# Side-chain changes at the interface of a minibinder with bacterial arsenate reductase

Target sequence (arsenate reductase): MYELIADKMTILYGIKNCDSVKKARLWLDNHEVTYQFHDFRVDGLSPEQLADFIDKAGWENLLNKRSTSWRQLDDQQKTNLNVSKATSLMLDNLTLIKRPVLETGEQLFIGFNTEKYQTLL

Starting minibinder (82 residues): SYARRLYELLAKYSRKVAEEVIDAVYDFVKNNDDLDADRIDNLLDRIEDLIEEYAPEILEKVPEVELWDMIYKAIKEAFANR

Computed backbone of the complex, before any changes:
Amino acid sequence: MYELIADKMTILYGIKNCDSVKKARLWLDNHEVTYQFHDFRVDGLSPEQLADFIDKAGWENLLNKRSTSWRQLDDQQKTNLNVSKATSLMLDNLTLIKRPVLETGEQLFIGFNTEKYQTLL
Amino acid sequence: SYARRLYELLAKYSRKVAEEVIDAVYDFVKNNDDLDADRIDNLLDRIEDLIEEYAPEILEKVPEVELWDMIYKAIKEAFANR
Repeated sequence: MYELIADKMTILYGIKNCDSVKKARLWLDNHEVTYQFHDFRVDGLSPEQLADFIDKAGWENLLNKRSTSWRQLDDQQKTNLNVSKATSLMLDNLTLIKRPVLETGEQLFIGFNTEKYQTLL
Repeated sequence: SYARRLYELLAKYSRKVAEEVIDAVYDFVKNNDDLDADRIDNLLDRIEDLIEEYAPEILEKVPEVELWDMIYKAIKEAFANR
């Protein structure tokens, strides 16, 4: 009991109706991994939470440049990217953050990948 | 066509990935009546997950803008031709 609370809190972030998020939840459920789900559209994301993601994974890995939201940005928004600009973009529109994001202890896994998720077992 | 060009681009690295991506694009077009942004984003997320699993070198070696623009154009082309 005590070891599960201190070191192994697992949180899956994403958008509930996203297929990759549904696959990640099914995988976690099927392997009996205890987790909490954090829905970006319901729960939001604070600047402090995003800063923690960036510290763990880097803004370049988090920024979803394949998204339709990215395609809608003008050229000036897309150039000269740095941590400050990427942070502002992602806070303004959470669909610019790759999903799902799995947080377990100090680790952050971006996207759903069965090989990487197997390390949780 | 963009679908052919996408296939040829991906097949340089993995025929399996090229086939799976093209199949995913056409399955999307068959199962969706419009180009909904959230559903397109779902497809793009799945395609990245698939590439990362089977041929992650594509994400390193193909310019990001070129890759995702071509995928997006292939989706729009397939929808226009249905």

The site on the target was largely basic. It included a loop carrying Lys65, Arg66 and Ser67, the adjoining helix with Thr68 and Arg71, the segment from Asn17 to Lys23, and the side chains of Arg41 and Arg99. The binder met this surface with the mostly acidic face of helix 3, from Ala37 to Glu53, while its helix 5 reached target Lys65, Arg66 and Arg71.

All structures and all statements about binding came from computed predictions of the interface, not from measurement. Each variant was made from, and compared with, the best design at that point, termed the reference.

## Acidic side chains of helices 3 and 5

In a word, the predicted effect of changing binder Asp38 to Glu was neutral. Either carboxylate formed a salt bridge from helix 3 to target Arg41, so the extra methylene appeared to be tolerated. New contacts from binder Asp45 to target Cys18 and Ser20 brought no evident benefit, and Asp38 was retained.

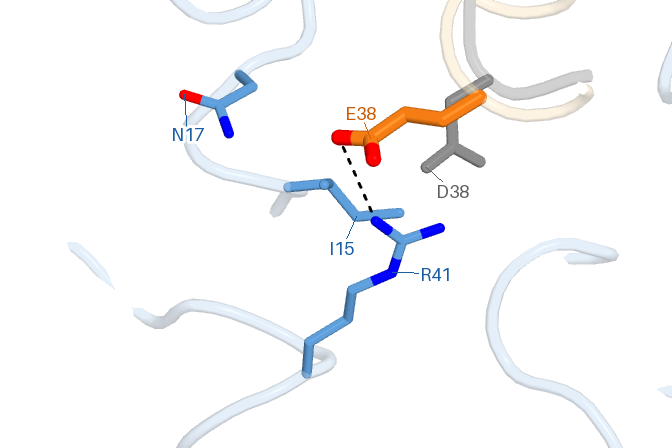
Binder Asp38 to Glu, with the old side chain in gray, the new one in orange, and target Ile15, Asn17 and Arg41 in blue. Here and below, any dashes link polar atoms that lie close in one sampled model; a bond that most other predictions lack is treated as absent in the text.

When binder Asp69 to Thr was modeled, the complex was destabilized. Asp69, on helix 5, had formed a salt bridge with target Arg71, which a short, neutral threonine could not replace. This was the likely cause, although the variant could not be placed reliably on the target. The change was discarded.

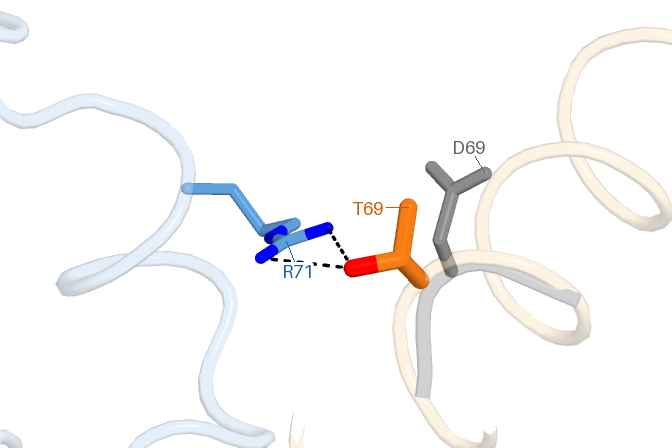
Binder Asp69 to Thr, shown with target Arg71.

Versus the reference, binder Asp49 to Glu was predicted to bind far better. On helix 3, the aspartate had hydrogen-bonded to target Ser20 and rested against Phe112. Glutamate kept the hydrogen bond and exchanged the Phe112 contact for a salt bridge with target Lys23, presumably through its longer reach. Although binder Glu48 lost its salt bridge to target Arg66, this variant became the reference.

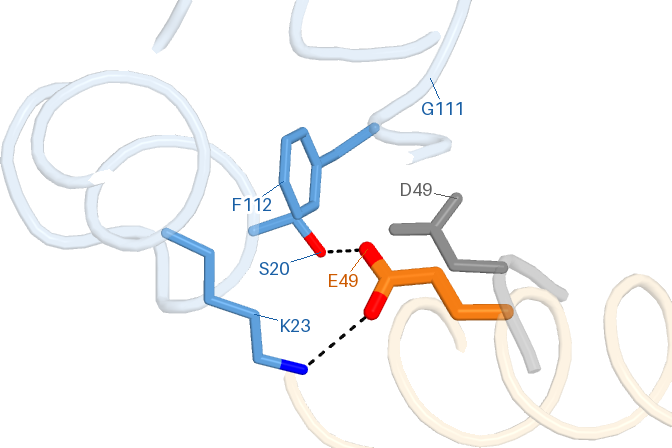
Binder Asp49 to Glu among target Ser20, Lys23, Gly111 and Phe112.

## Helix 3 along the Asn17 and Arg66 loops

With binder Leu44 changed to Phe, the modeled interaction lost a great deal of strength against the reference. Both side chains lay against target Arg66. Binder Glu48 recovered its salt bridge to that arginine, but binder Ile40 lost contact with target Thr68, suggesting that the ring disturbed the neighboring packing. Leu44 was kept.

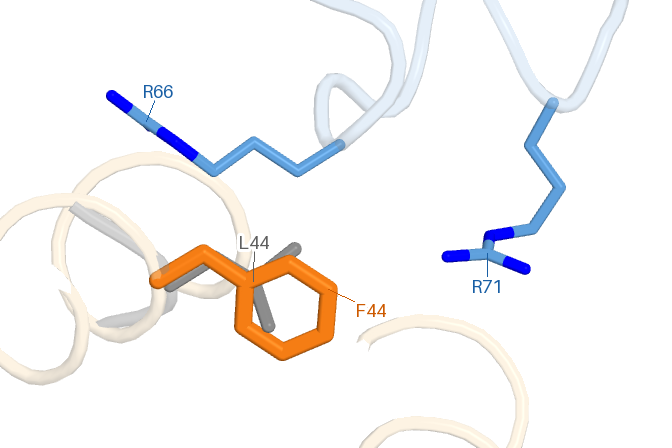
Binder Leu44 to Phe, shown with target Arg66 and Arg71.

Predicted affinity after binder Leu44 to Lys stood far below that of the reference, and the change was dropped. No dependable arrangement of the complex emerged. Leucine had offered a nonpolar surface to target Arg66, whereas lysine would probably have brought a repelling positive charge beside it.

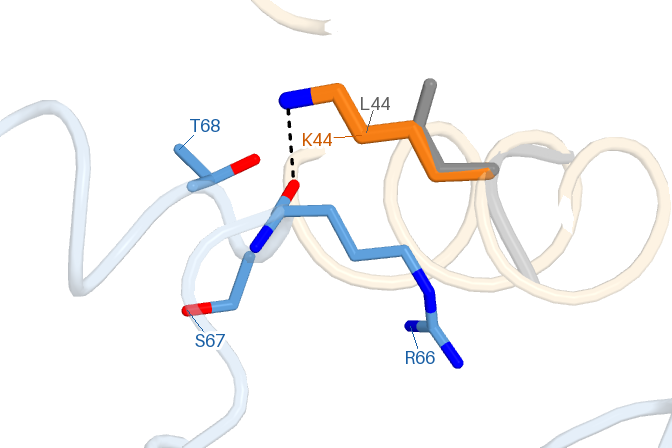
Binder Leu44 to Lys beside target Arg66, Ser67 and Thr68.

Binder Asp38 to Glu, now made alongside Glu49, was best summarized as neutral in the prediction. This time the salt bridge to target Arg41 gave way to glancing contact with Asn17 and Arg41. The lack of a penalty suggested that the bridge contributed little, and the reference was unchanged.

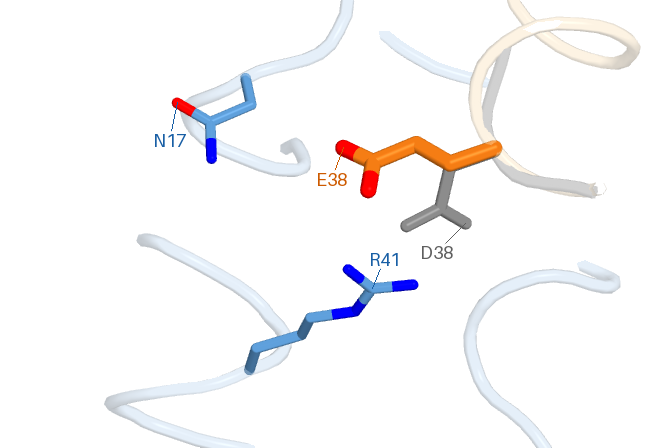
Binder Asp38 to Glu, shown with target Asn17 and Arg41.

Modeling binder Asn42 to Asp stabilized the complex. In the reference, Asn42 lay against target Asp19 and hydrogen-bonded to its backbone. Aspartate preserved these interactions and added contact with target Cys18. Elsewhere, binder Arg39 gained a hydrogen bond to the backbone of target Asn17, while binder Glu49 lost its bond to Ser20. The closer fit around Asn17 and Cys18 apparently outweighed that loss and the like charge of Asp19. Asp42 was carried forward.

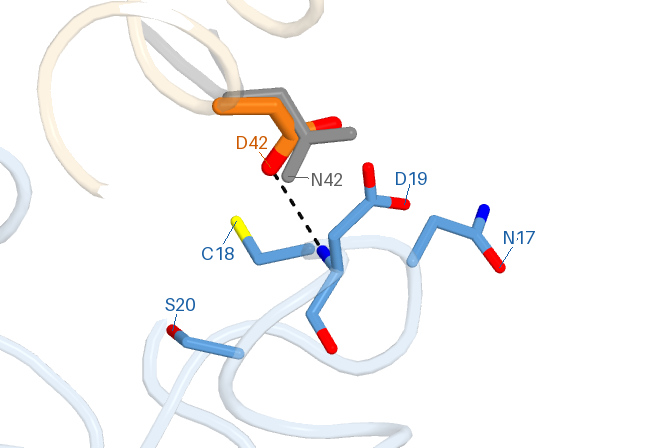
Binder Asn42 to Asp beside target Asn17, Cys18, Asp19 and Ser20.

Compared with the reference, binder Glu48 to Lys was expected to bind far worse. Lysine still lay against target Arg66, as glutamate had, but now set like charges side by side, the most plausible source of the penalty. Target Arg99 also switched its salt bridge from binder Asp45 to Asp41. Glu48 was retained.

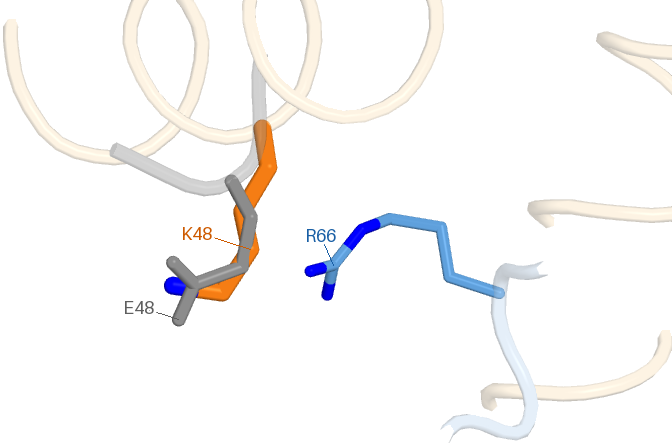
Binder Glu48 to Lys, shown with target Arg66.

The interaction made by the binder Ala37 to Glu variant kept the predicted strength of the reference. Alanine had only grazed target Thr68, whereas glutamate settled against it and hydrogen-bonded to target Gln72. The added contacts brought no net gain, perhaps because they merely repaid the cost of partly desolvating a carboxylate. Ala37 stayed.

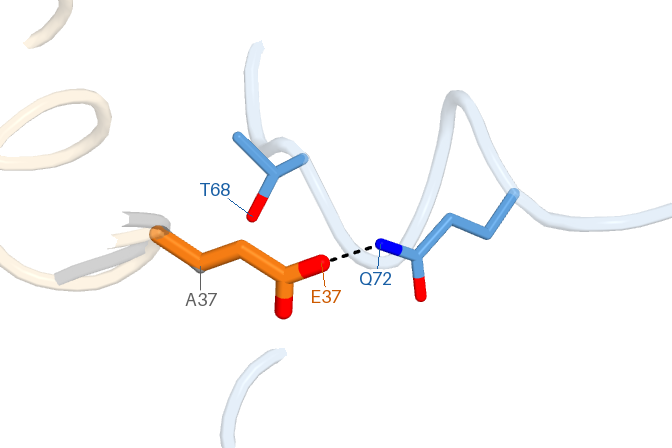
Binder Ala37 to Glu near target Thr68 and Gln72.

Computed affinity after binder Leu44 to Phe, repeated with Asp42 present, fell below that of the reference. The ring again took over the contact with target Arg66. Binder Ala37 gained contact with target Thr68 and binder Asp41 gained a salt bridge to Arg99, but Ile40 and Asp41 both lost their packing against Thr68. A poorer seat on that threonine may have been responsible, and the change was not adopted.

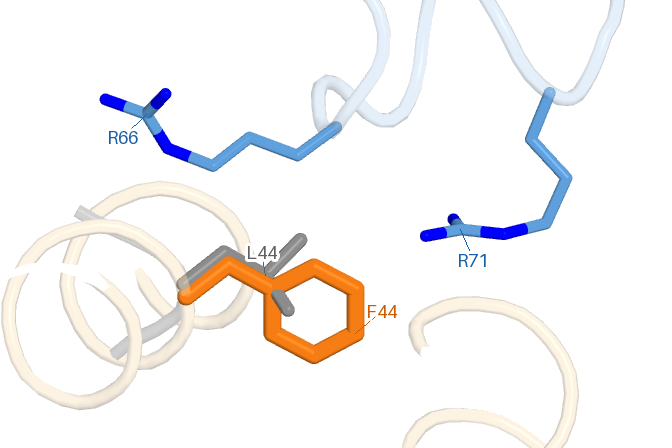
Binder Leu44 to Phe beside target Arg66 and Arg71.

In short, binder Asp42 to Lys was predicted to be far worse. The aspartate had fitted against target Cys18 and Asp19 and hydrogen-bonded to the Asp19 backbone. The lysine variant gave no trustworthy bound structure and was discarded, even though its charge complemented Asp19. Since asparagine and aspartate had both been accommodated, a short hydrogen-bond acceptor seemed more important here than charge pairing.

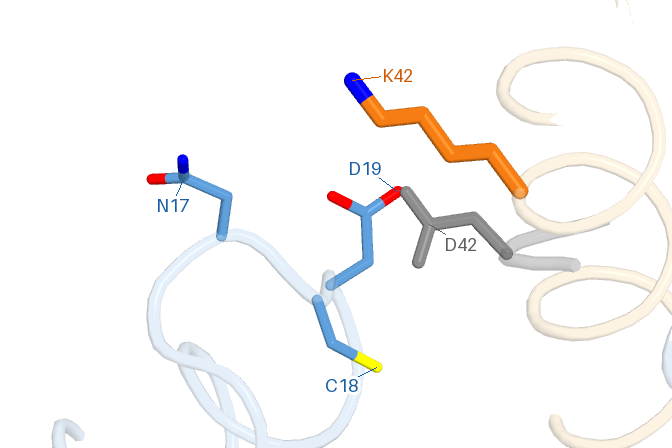
Binder Asp42 to Lys, shown with target Asn17, Cys18 and Asp19.

When binder Asp41 to Gln was modeled, the complex was strongly destabilized. Asp41 had nestled against target Ser67 and Thr68, hydrogen-bonding to the backbone and side chain of the threonine. A short carboxylate is well suited to such a site at the start of a helix. The longer, neutral glutamine probably could not reproduce the fit, though its placement remained uncertain. Asp41 was kept.

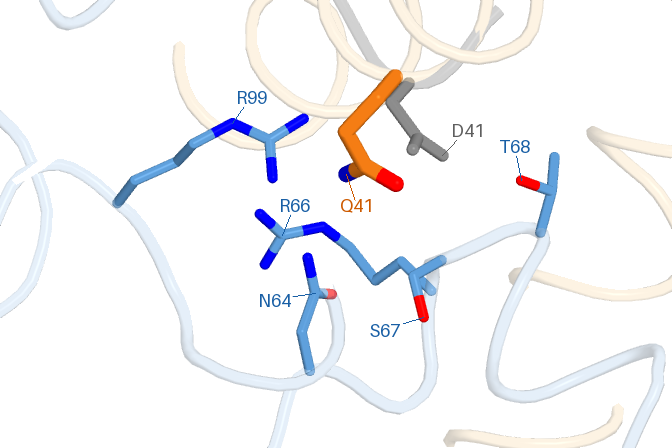
Binder Asp41 to Gln among target Asn64, Arg66, Ser67, Thr68 and Arg99.

Relative to the reference, binder Arg39 to Leu was predicted to bind much more weakly. Arg39 had hydrogen-bonded to the backbone of target Asn17, and a leucine side chain has no donor to offer. Without a credible model of the bound variant, loss of this bond remained an inferred explanation. The arginine stayed.

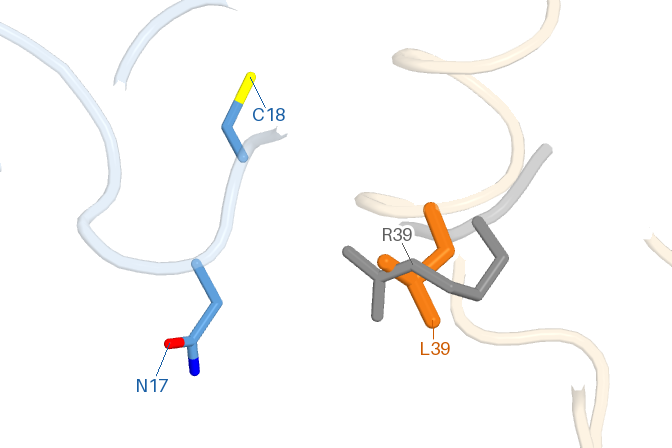
Binder Arg39 to Leu near target Asn17 and Cys18.

## The target surface from Arg66 to Arg71

With binder Val65 changed to Asp, the modeled interaction gained strength over the reference. Valine, on helix 5, had made no consistent contact with the target. Aspartate formed a hydrogen bond with target Trp70 and a salt bridge with Arg71, apparently recruiting an idle position into the interface with no loss of contacts elsewhere. This variant became the reference.

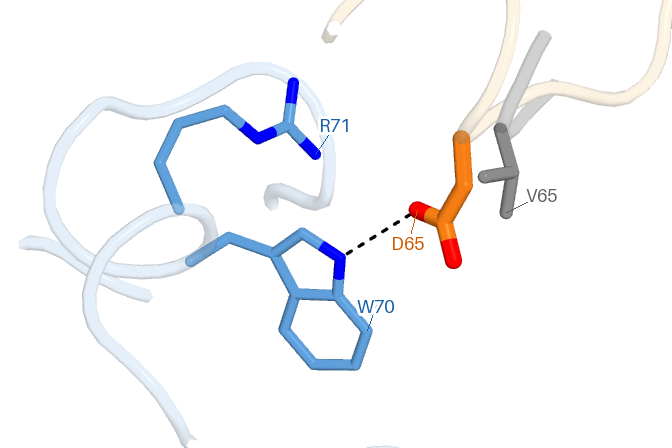
Binder Val65 to Asp, shown with target Trp70 and Arg71.

Predicted affinity after binder Leu44 to Phe, made with Asp65 in place, stood above that of the reference. Where leucine had contacted only target Arg66, the ring now extended across Arg66, Ser67 and Thr68, and binder Ile40 kept its Thr68 contact. The salt bridge to target Arg99 passed from binder Asp45 to Asp41. Phe44 was carried forward.

Only Asp65 distinguished this variant from the previous, unfavorable Phe44 variant. Its hold on target Trp70 and Arg71 may have positioned the binder so that the ring fitted, although the contacts did not establish that mechanism.

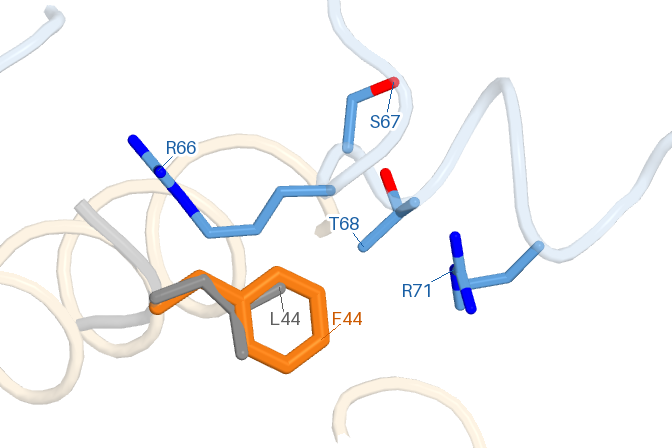
Binder Leu44 to Phe among target Arg66, Ser67, Thr68 and Arg71.

## Polar positions early in helix 3

The computed verdict on binder Asp41 to Tyr was, put briefly, far worse. Asp41 now combined its hydrogen bonds to target Thr68 with a salt bridge to Arg99. Tyrosine removed the charge and probably crowded the site, but no reliable bound geometry was obtained. As with glutamine, a larger neutral residue was a poor substitute, and Asp41 remained.

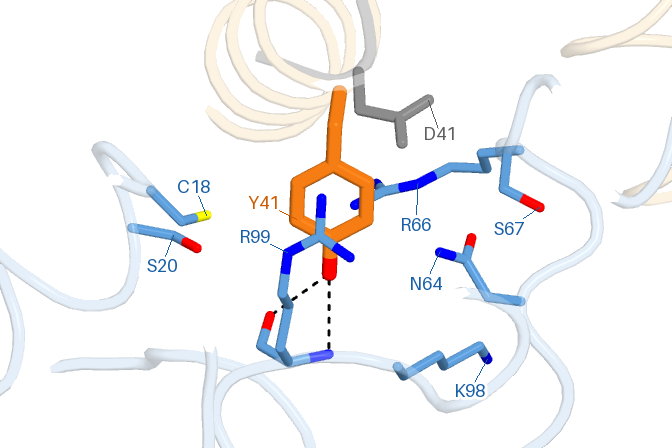
Binder Asp41 to Tyr, with surrounding target residues including Arg66, Ser67, Lys98 and Arg99.

In the model, binder Arg39 to Phe greatly destabilized the complex. Phenylalanine gave up the hydrogen bond to the target Asn17 backbone and found no lasting contact of its own. Binder Phe44 also lost contact with target Ser67 and Thr68, and a restored salt bridge from binder Glu48 to Arg66 did not compensate. Together with the leucine result, this suggested a need for a hydrogen-bond donor. Arg39 was retained.

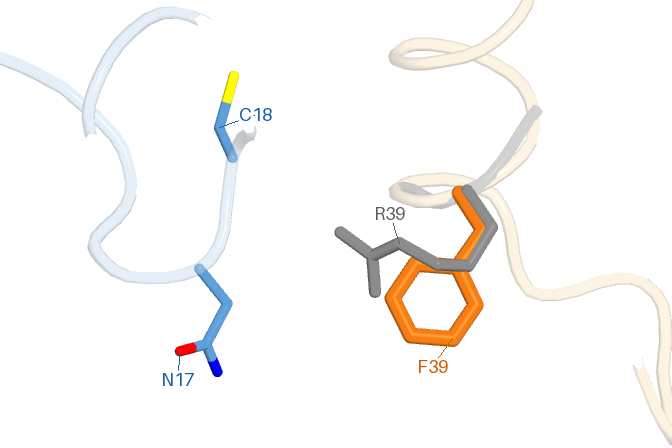
Binder Arg39 to Phe, shown with target Asn17 and Cys18.

## Helix 5 against Arg71 and Lys65

Against the reference, binder Tyr72 to Trp was predicted to bind worse. Both rings lay against target Arg71, but with the larger indole the binder shifted. Binder Ile40 and Asp41 lost their packing against target Thr68, and Asp41 its bridge to Arg99. In exchange, binder Ala37 met Thr68, while Asp45 and Glu49 formed salt bridges with target Arg99 and Lys23, respectively. The disturbed fit at Thr68 plausibly outweighed these gains, and Tyr72 was kept.

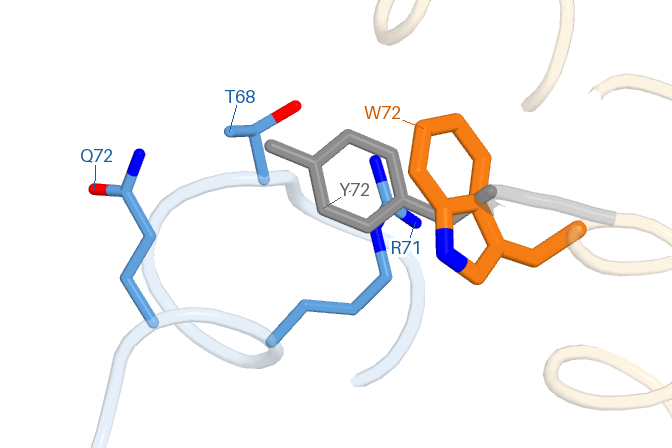
Binder Tyr72 to Trp near target Thr68, Arg71 and Gln72.

The interaction made by the binder Glu64 to Phe variant lost much of the predicted strength of the reference. Glutamate had rested against target Lys65, and phenylalanine reached Arg66 as well. However, binder Phe44 lost contact with target Ser67 and Thr68, while binder Ala37 met Thr68 and target Arg99 returned from Asp41 to Asp45. Removing an acid beside a basic loop and unsettling Phe44 could both have contributed. The change was discarded.

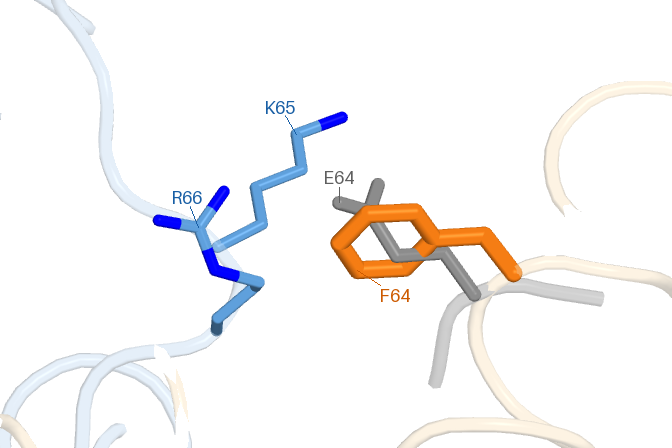
Binder Glu64 to Phe, shown with target Lys65 and Arg66.

## The interface as a whole

The best design combined Asp49 to Glu, Asn42 to Asp, Val65 to Asp and Leu44 to Phe. It was predicted to bind far better than the starting design, and its interface was modeled with confidence.

Final sequence: SYARRLYELLAKYSRKVAEEVIDAVYDFVKNNDDLDADRIDDLFDRIEELIEEYAPEILEKVPEDELWDMIYKAIKEAFANR

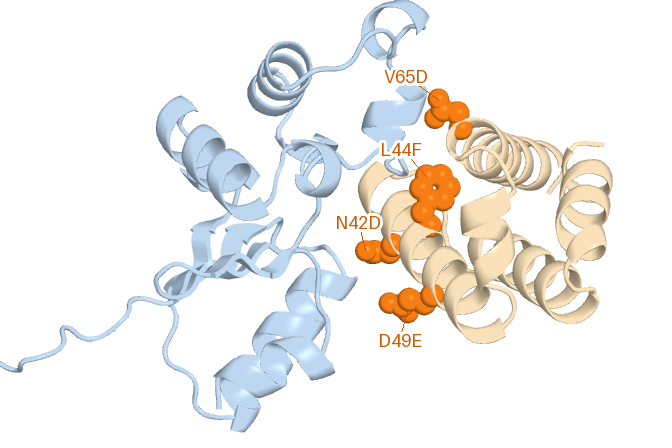
The final complex, with the target in pale blue, the binder in pale orange, and side chains that differ from the start as orange spheres.

The predictions favored an acidic binder face seated closely on the target from Lys65 to Arg71. At its center, binder position 41 called for aspartate, bonded to target Thr68 and Arg99 and flanked by Ile40. Position 44 favored a nonpolar side chain, with phenylalanine surpassing leucine only once Asp65 was present. Binder Asp45 and Glu48 faced target Arg66, and Glu64 faced Lys65. Target Arg71 was held by the carboxylates of binder Asp65 and Asp69 and the rings of Trp68 and Tyr72.

Along target Asn17 to Asp19, the models favored partners for the backbone: a long donor, arginine, at binder position 39 and a short acceptor, preferably aspartate, at 42. Glutamate was strongly preferred to aspartate at 49 when introduced, although its contacts did not persist in the final model. Positions 37 and 38 were indifferent to the changes tried.

The predictions argued against lysine at binder positions 42, 44 and 48, hydrophobic replacements for Arg39, removal of the acids at 41, 64 and 69, and a larger ring at 72. Added bulk was disfavored whenever it loosened the packing of binder position 40, 41 or 44 against target Thr68, even when new contacts formed elsewhere.